User: What chemical problem does this site on the Fido domain-containing protein from Elsinoe pose for an antibody Fv?
Target: MATIRSTHFLTAANVQTLHRLIMGMEIPLSQPSMLSSACESPANLQHYTGETNKFQIASHLAEKVARNHPFQDGNKRTSLLAADVFLRLNGAHLSVGGSQAIDELANAQVNVVTGRWTGEELGKYYQKIGTH
Starting Fv: VH: EVQLQESGPSLVKPSQTLSLTCSVTGDDYIIPLWSWIRKFPGNKLEYMGYILGEFWISYHPSLKSRISITRDTSKNQYYLQLNSVTTEDTATYYCAREDSPYWGQGTSVTVSS VL: DIVLTQSPATLSVTPGDSVSLSCRASQSIFSYLHWYQQKSHESPRLLIKYISQPDSGIPSRFSGSGSGTDFTLSINSVETEDFGMYFCQQSMRTPYTFGGGTKLEIK

A model of the two together, with the target as the first chain:
Amino acid sequence: MATIRSTHFLTAANVQTLHRLIMGMEIPLSQPSMLSSACESPANLQHYTGETNKFQIASHLAEKVARNHPFQDGNKRTSLLAADVFLRLNGAHLSVGGSQAIDELANAQVNVVTGRWTGEELGKYYQKIGTH
Amino acid sequence: EVQLQESGPSLVKPSQTLSLTCSVTGDDYIIPLWSWIRKFPGNKLEYMGYILGEFWISYHPSLKSRISITRDTSKNQYYLQLNSVTTEDTATYYCAREDSPYWGQGTSVTVSS
Amino acid sequence: DIVLTQSPATLSVTPGDSVSLSCRASQSIFSYLHWYQQKSHESPRLLIKYISQPDSGIPSRFSGSGSGTDFTLSINSVETEDFGMYFCQQSMRTPYTFGGGTKLEIK
Repeated sequence: MATIRSTHFLTAANVQTLHRLIMGMEIPLSQPSMLSSACESPANLQHYTGETNKFQIASHLAEKVARNHPFQDGNKRTSLLAADVFLRLNGAHLSVGGSQAIDELANAQVNVVTGRWTGEELGKYYQKIGTH
Repeated sequence: EVQLQESGPSLVKPSQTLSLTCSVTGDDYIIPLWSWIRKFPGNKLEYMGYILGEFWISYHPSLKSRISITRDTSKNQYYLQLNSVTTEDTATYYCAREDSPYWGQGTSVTVSS
Repeated sequence: DIVLTQSPATLSVTPGDSVSLSCRASQSIFSYLHWYQQKSHESPRLLIKYISQPDSGIPSRFSGSGSGTDFTLSINSVETEDFGMYFCQQSMRTPYTFGGGTKLEIK
């Protein structure tokens, strides 16, 4: 039998802080409800589907931040950082080797924003490159 | 609680590379930002740069050509390299965390022939 | 880069005096102004964050005020343990910068 640990979710305030840090300045939210919705969605996914795969929960967060577009700029970078931070809070991380892996991560975020990938496909990619 | 401690050489010759390590202990689930700051003789502080999460690094523009901040997640260690040092790089070097107001104890580095 | 100018450079006082330390920014930094104290042989210690919010455990004699570009750290009834360096720091825009400091010393 496996012991299930509580999942640590990011709040809207956490993601807004991450956005400020990656942009190097505070940029006011134009759509606060879109950020709140994005940050609540991973807990809802877990509640309604029973999802326990942290890479799938992380990719769902990234998908919602990127697609909900709560910030004027930097939504893709913030979505990736939010997923990275979520994984680290929950005992996992993305394993990145070299500049080509970073480019592949950026392309994965673009794939989700353009609809080429679903959040589930992004989660499979995160799991492939991640460590638990 | 988070604890930070700097380590490295106290004396470096001009033109060499200064390499420092920040060792982190404790559990922290908030913002994963680690910074390097230095204090010059005369009490001037300079924010050198930071690493955020796994991939995001920011450097002070005046240092960008010769600074490197890296990490080893398995050891919970953060590293500063400063290439081509001069006597003007003599300072006390600190590591710090953004979501923790406490800094490491600092390590004094002298650049001298 | 945002320049923070602190004045005076040195402030000599007797314990019990009340003092004000000034920090002026070269452009608006909104509320992203923080104050640090550094005593001899110690690391910097956060006193006040976001202009006026004391960090945990900071004595009530420390307070901050200001807005935009002009900021003040006030110390009511200076105690002997308060002597040392005081720095302001902005976190509105990278590179983050510090003021040149004010030395609070015994008269």

Advisor: It mixes hydrophobic helix surfaces with charged side chains and loop backbone, so a binder must bury nonpolar groups without stranding polar ones. Structures and outcomes here are computed, so experiments could disagree. H: and L: mark the heavy and light chains, each numbered sequentially; target residues have no prefix.

User: What does H:Y29->H/L:T94->D do?

Advisor: Predicted affinity falls. H:Y29 only grazes L89, while L:T94 lies against G24, hydrogen-bonding backbone to backbone. The variant cannot be placed reliably, and either substitution could be responsible.

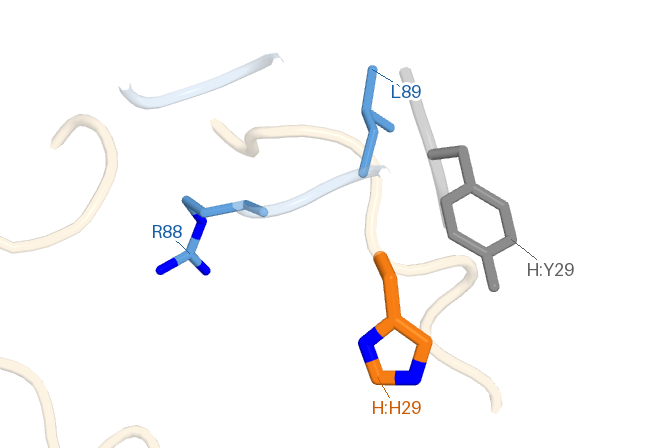
H:Y29->H overlaid on the parent pose near R88 and L89, with old side chain gray, new orange and target blue. Only one of the repeated predictions is pictured each time, with dashes for its possible hydrogen bonds; the discussion ignores those that don't recur across predictions.

User: And H:F55->Y?

Advisor: Predicted affinity is lower. In CDR-H2, H:F55 rests against D84, L94, V96 and L105. The added hydroxyl may fit poorly with the loop as it stands, though the variant's pose is uncertain.

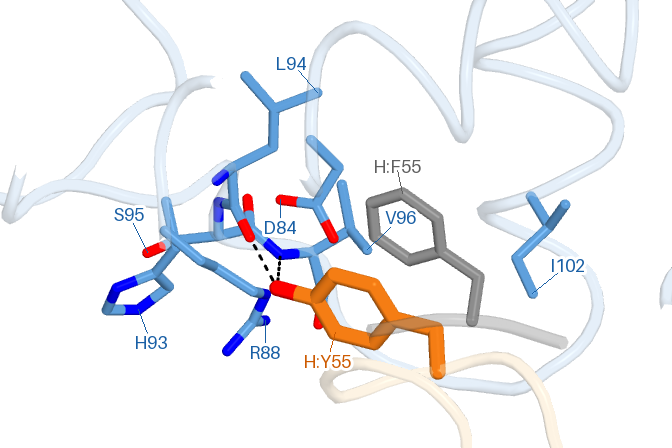
H:F55->Y near D84, L94 and V96.

User: What about H:G53->L/H:F55->Y/H:D99->E?

Advisor: Predicted affinity rises, and this becomes the parent sequence. H:L53 leans on R88, whereas glycine only brushed L81 and D84. H:Y55 now meets L81, V96 and I102 and hydrogen-bonds to D84. H:E99 skims T17, where aspartate made no lasting contact. Leucine may reposition the loop to suit tyrosine, but the individual contributions are unresolved.

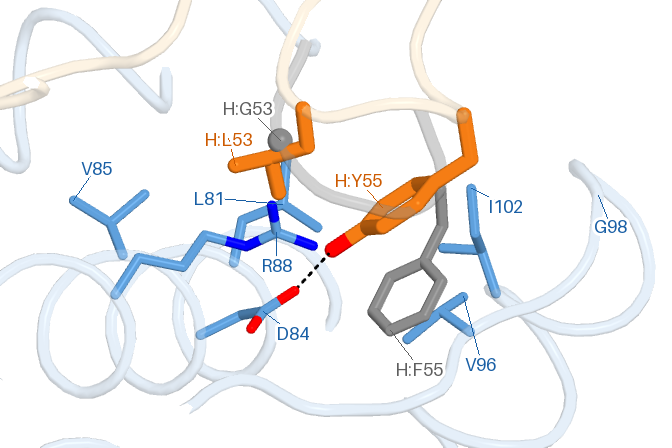
H:G53->L/H:F55->Y with L81, D84, R88, V96 and I102.

User: How does H:Y50->G/H:L52->T/L:Y96->L fare?

Advisor: Predicted affinity falls sharply. In the parent, H:Y50 hydrogen-bonds to the L21 backbone, H:L52 covers L18 and L21, and L:Y96 hydrogen-bonds to R20. No dependable pose emerges, plausibly because both tyrosine hydroxyls and hydrophobic bulk disappear together.

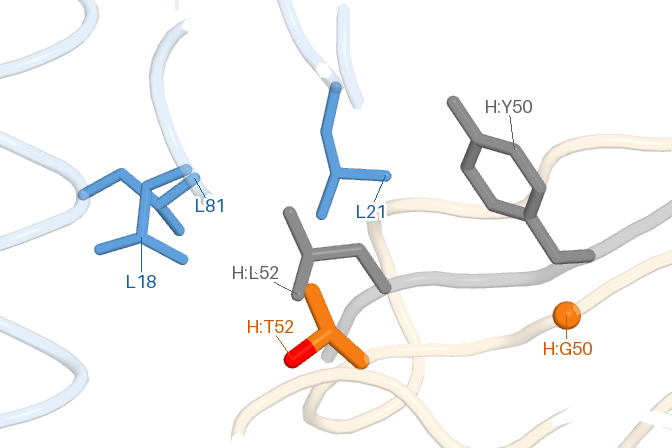
H:Y50->G/H:L52->T beside L18, L21 and L81.

User: And H:I30->P/L:Y32->D?

Advisor: The pair is computed to be strongly unfavorable. H:I30 touches L89, and L:Y32 lies against R20 and E26, hydrogen-bonding to the latter. The new pose is unclear: proline might distort CDR-H1, or aspartate might repel E26.

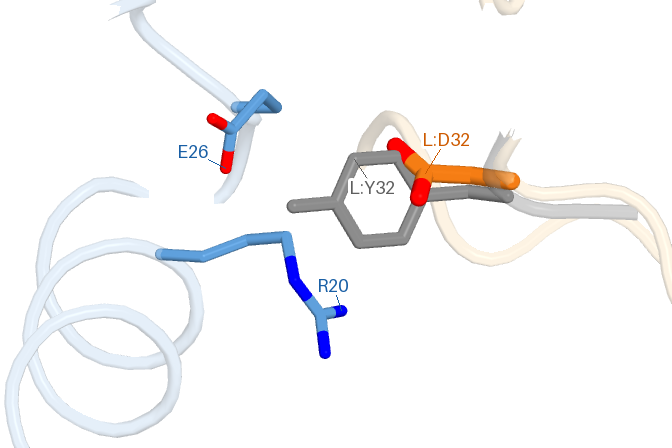
L:Y32->D overlaid on the parent pose beside R20 and E26.

User: What happens with H:L53->W?

Advisor: It is expected to hurt. Tryptophan keeps R88 and adds V85, but H:Y50 loses its bond to L21 and light-chain contacts with R20 and E26 thin out. The bulky ring may shift the whole Fv.

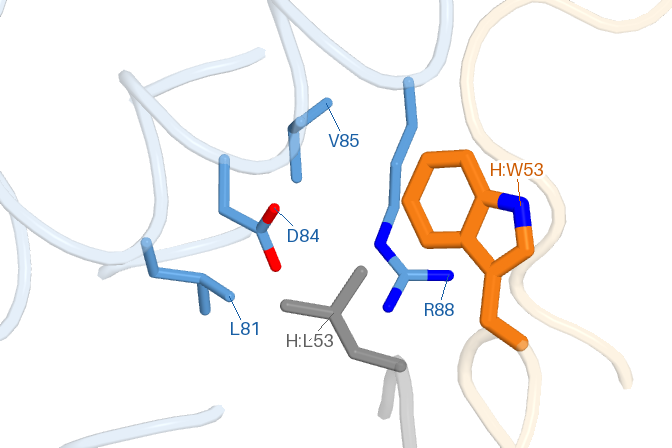
H:L53->W near V85 and R88.

User: What about L:R93->D?

Advisor: Predicted affinity is much lower. This CDR-L3 arginine lies along M25, and the variant has no trustworthy pose. Aspartate lacks the long aliphatic stem, and its charge may sit badly near E26.

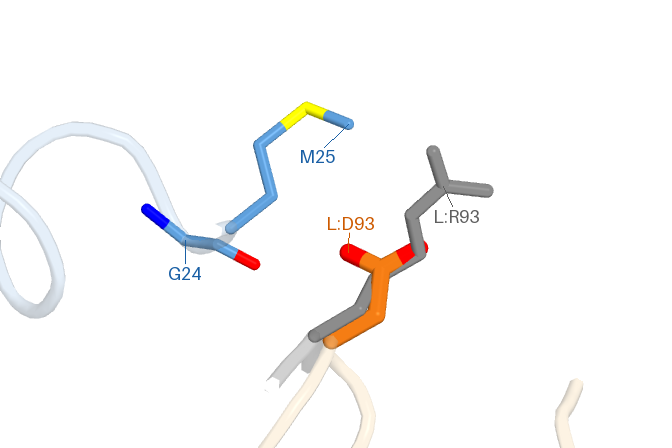
L:R93->D beside G24 and M25.

User: And L:R93->K?

Advisor: Predicted affinity is higher, so lysine joins the parent sequence. It preserves the positive charge and the M25 contact, while H:W56 gains a hydrogen bond to the L21 backbone. The local contacts do not explain the improvement.

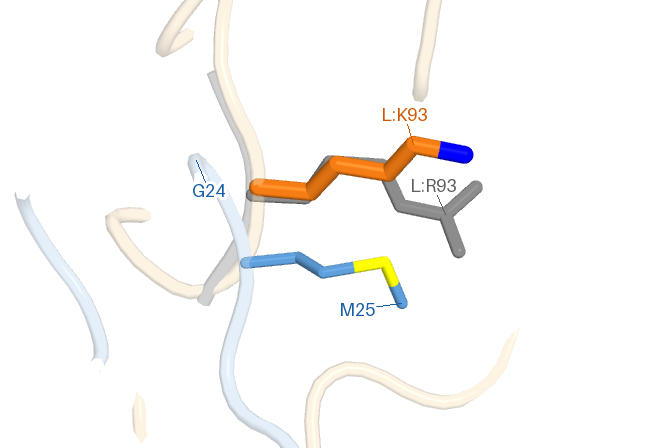
L:R93->K beside G24 and M25.

User: How does H:I31->L do?

Advisor: Predicted affinity falls. In CDR-H1, isoleucine touches N14, T17 and L18; leucine keeps only L18 of these and adds V85. H:W56 also loses its bond to L21, suggesting that the altered branching disturbs neighboring packing.

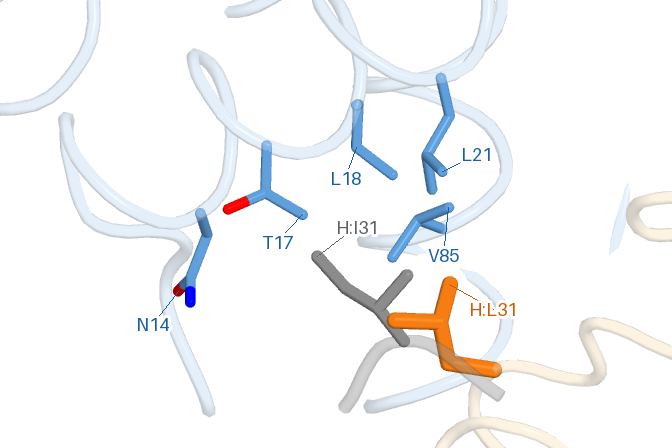
H:I31->L among N14, T17, L18 and V85.

User: What does H:Y55->F do in this parent sequence?

Advisor: It is computed to be very unfavorable. Phenylalanine cannot hydrogen-bond to D84, and the ring keeps L81 but trades V96 and I102 for R88. H:Y50 also lets go of L21. Since phenylalanine is preferred in the starting Fv, the hydroxyl's value apparently depends on its surroundings.

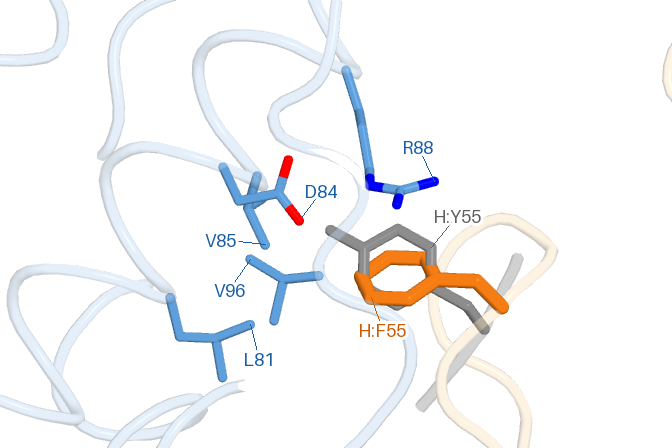
H:Y55->F near L81, D84, R88 and V96, with the parent overlaid on the variant's pose.

User: And H:I30->V/H:W56->V?

Advisor: Predicted affinity rises, and both enter the parent sequence. H:V30 retains L89 and adds R88. H:W56 touched I22, R77 and I102 and bonded to the L21 backbone; valine gives up that bond and nestles against L21, I22 and L81. A compact side chain may suit this hydrophobic patch, though neither substitution is assessed alone.

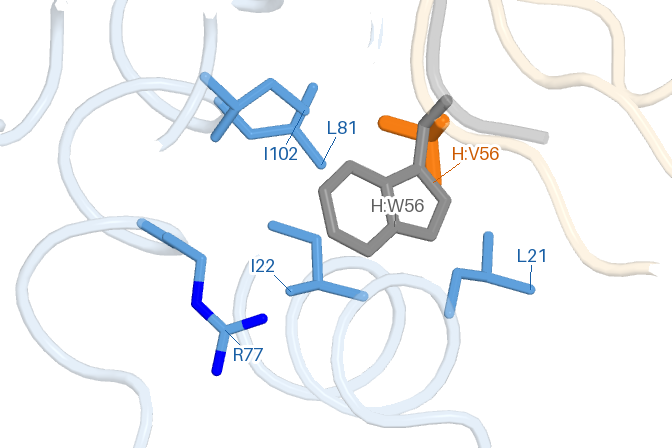
H:W56->V among L21, I22, R77, L81 and I102.

User: What about H:S58->K/L:Y32->S?

Advisor: Predicted affinity is about the same, and the parent sequence stays. Lysine hydrogen-bonds to the I22 backbone from a previously idle position. L:S32 loses tyrosine's R20 contact and E26 bond, so gain and loss may cancel.

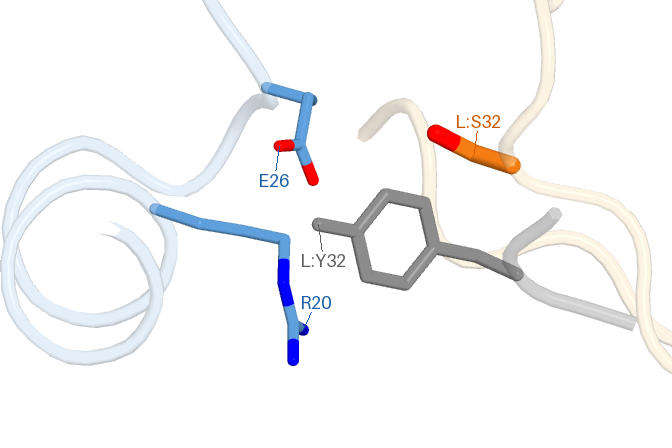
L:Y32->S beside R20 and E26.

User: And L:S91->T?

Advisor: It is computed to be neutral and is not kept. Both residues hydrogen-bond to R20 through their backbone, which an extra methyl need not disturb.

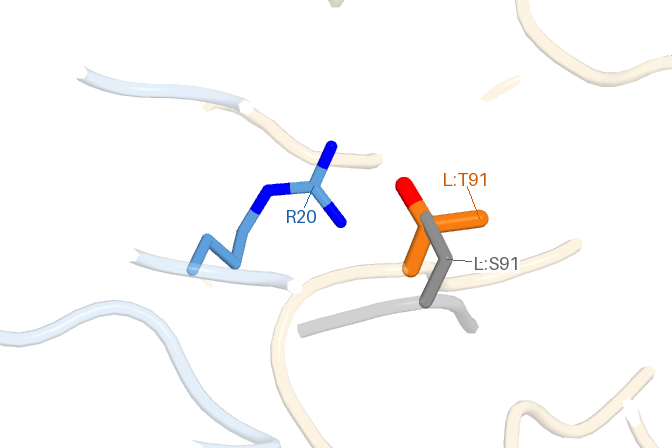
L:S91->T beside R20.

User: How does H:Y50->M/H:E54->W/L:K93->S fare?

Advisor: Predicted affinity falls steeply. Methionine loses the hydrogen bond to L21 and scarcely reaches it. Tryptophan exchanges the R88 salt bridge for contact with target H93. Serine keeps M25 and bonds to the G24 backbone. The lost polar links are plausible causes, but the blame cannot be divided.

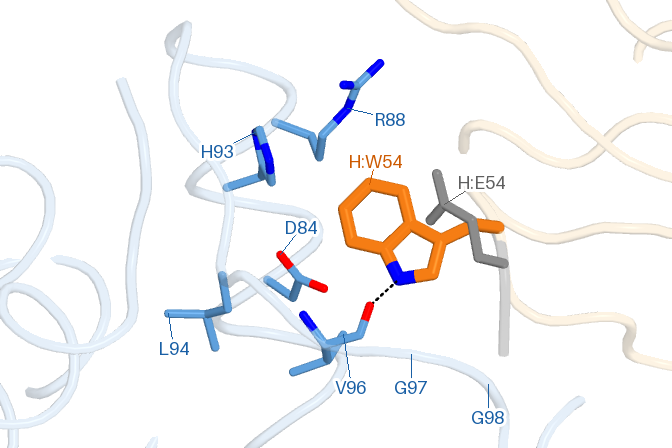
H:E54->W near D84, R88 and target H93.

User: What about H:W34->L/L:Y32->S?

Advisor: Predicted affinity hardly moves, leaving the parent sequence in place. Neither residue at H:34 steadily touches the target, and L:S32 only grazes E26. New links, an H:E98 salt bridge with R20 and an H:E99 hydrogen bond to T17, may compensate for the missing ring.

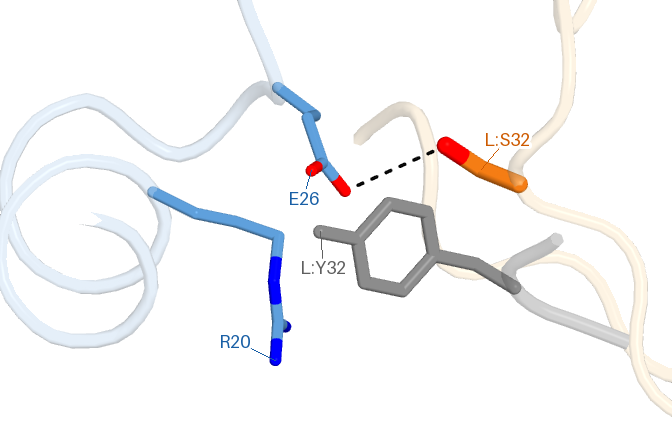
L:Y32->S near R20 and E26.

User: And L:F30->S/L:Y32->S?

Advisor: Predicted affinity is essentially unchanged, so neither is adopted. L:F30's packing on E26 and P28 disappears, along with L:Y32's hold on R20 and E26, while the heavy chain gains contacts with L18 and V85. These CDR-L1 rings seem dispensable despite their contacts.

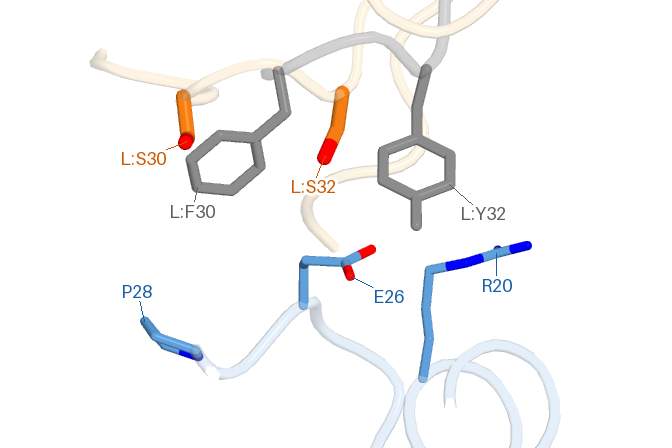
L:F30->S/L:Y32->S beside R20, E26 and P28.

User: Which design is best overall?

Advisor: The one carrying H:I30->V/H:G53->L/H:F55->Y/H:W56->V/H:D99->E/L:R93->K. Its predicted affinity is far higher than the starting Fv's, and its interface is modelled with confidence.
Final Fv: VH: EVQLQESGPSLVKPSQTLSLTCSVTGDDYVIPLWSWIRKFPGNKLEYMGYILLEYVISYHPSLKSRISITRDTSKNQYYLQLNSVTTEDTATYYCAREESPYWGQGTSVTVSS VL: DIVLTQSPATLSVTPGDSVSLSCRASQSIFSYLHWYQQKSHESPRLLIKYISQPDSGIPSRFSGSGSGTDFTLSINSVETEDFGMYFCQQSMKTPYTFGGGTKLEIK

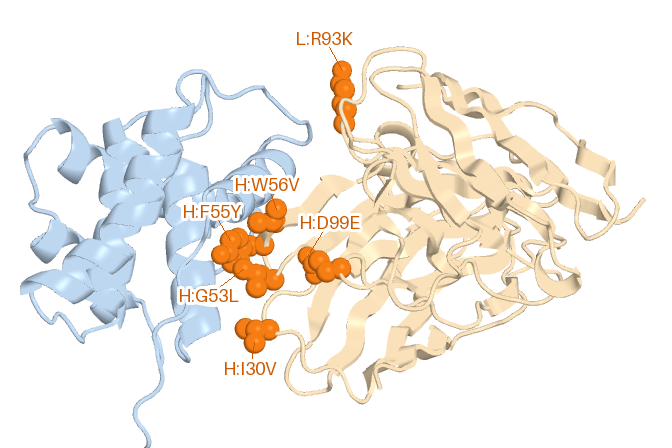
The final complex, target pale blue and binder pale orange, with substituted side chains as orange spheres.

User: What does this target want from a binder?

Advisor: The predictions favor modest aliphatic side chains on its helices: H:V30, H:I31 and H:L53 around V85, R88 and L89, and H:V56 against L21, I22 and L81. In that setting they strongly favor H:Y55, which combines hydrophobic packing with a hydrogen bond to D84, and they prefer lysine at L:93 along M25.

They also support keeping H:Y50 on the L21 backbone, H:E54 paired with R88, L:Y96 on R20 and L:T94 on G24, although these are only changed in combinations. Serine appears tolerable at L:30 and L:32. The predictions argue against tryptophan at H:53, leucine at H:31 and aspartate at L:93, and, less certainly, against other acidic substitutions facing the G24 to E26 loop.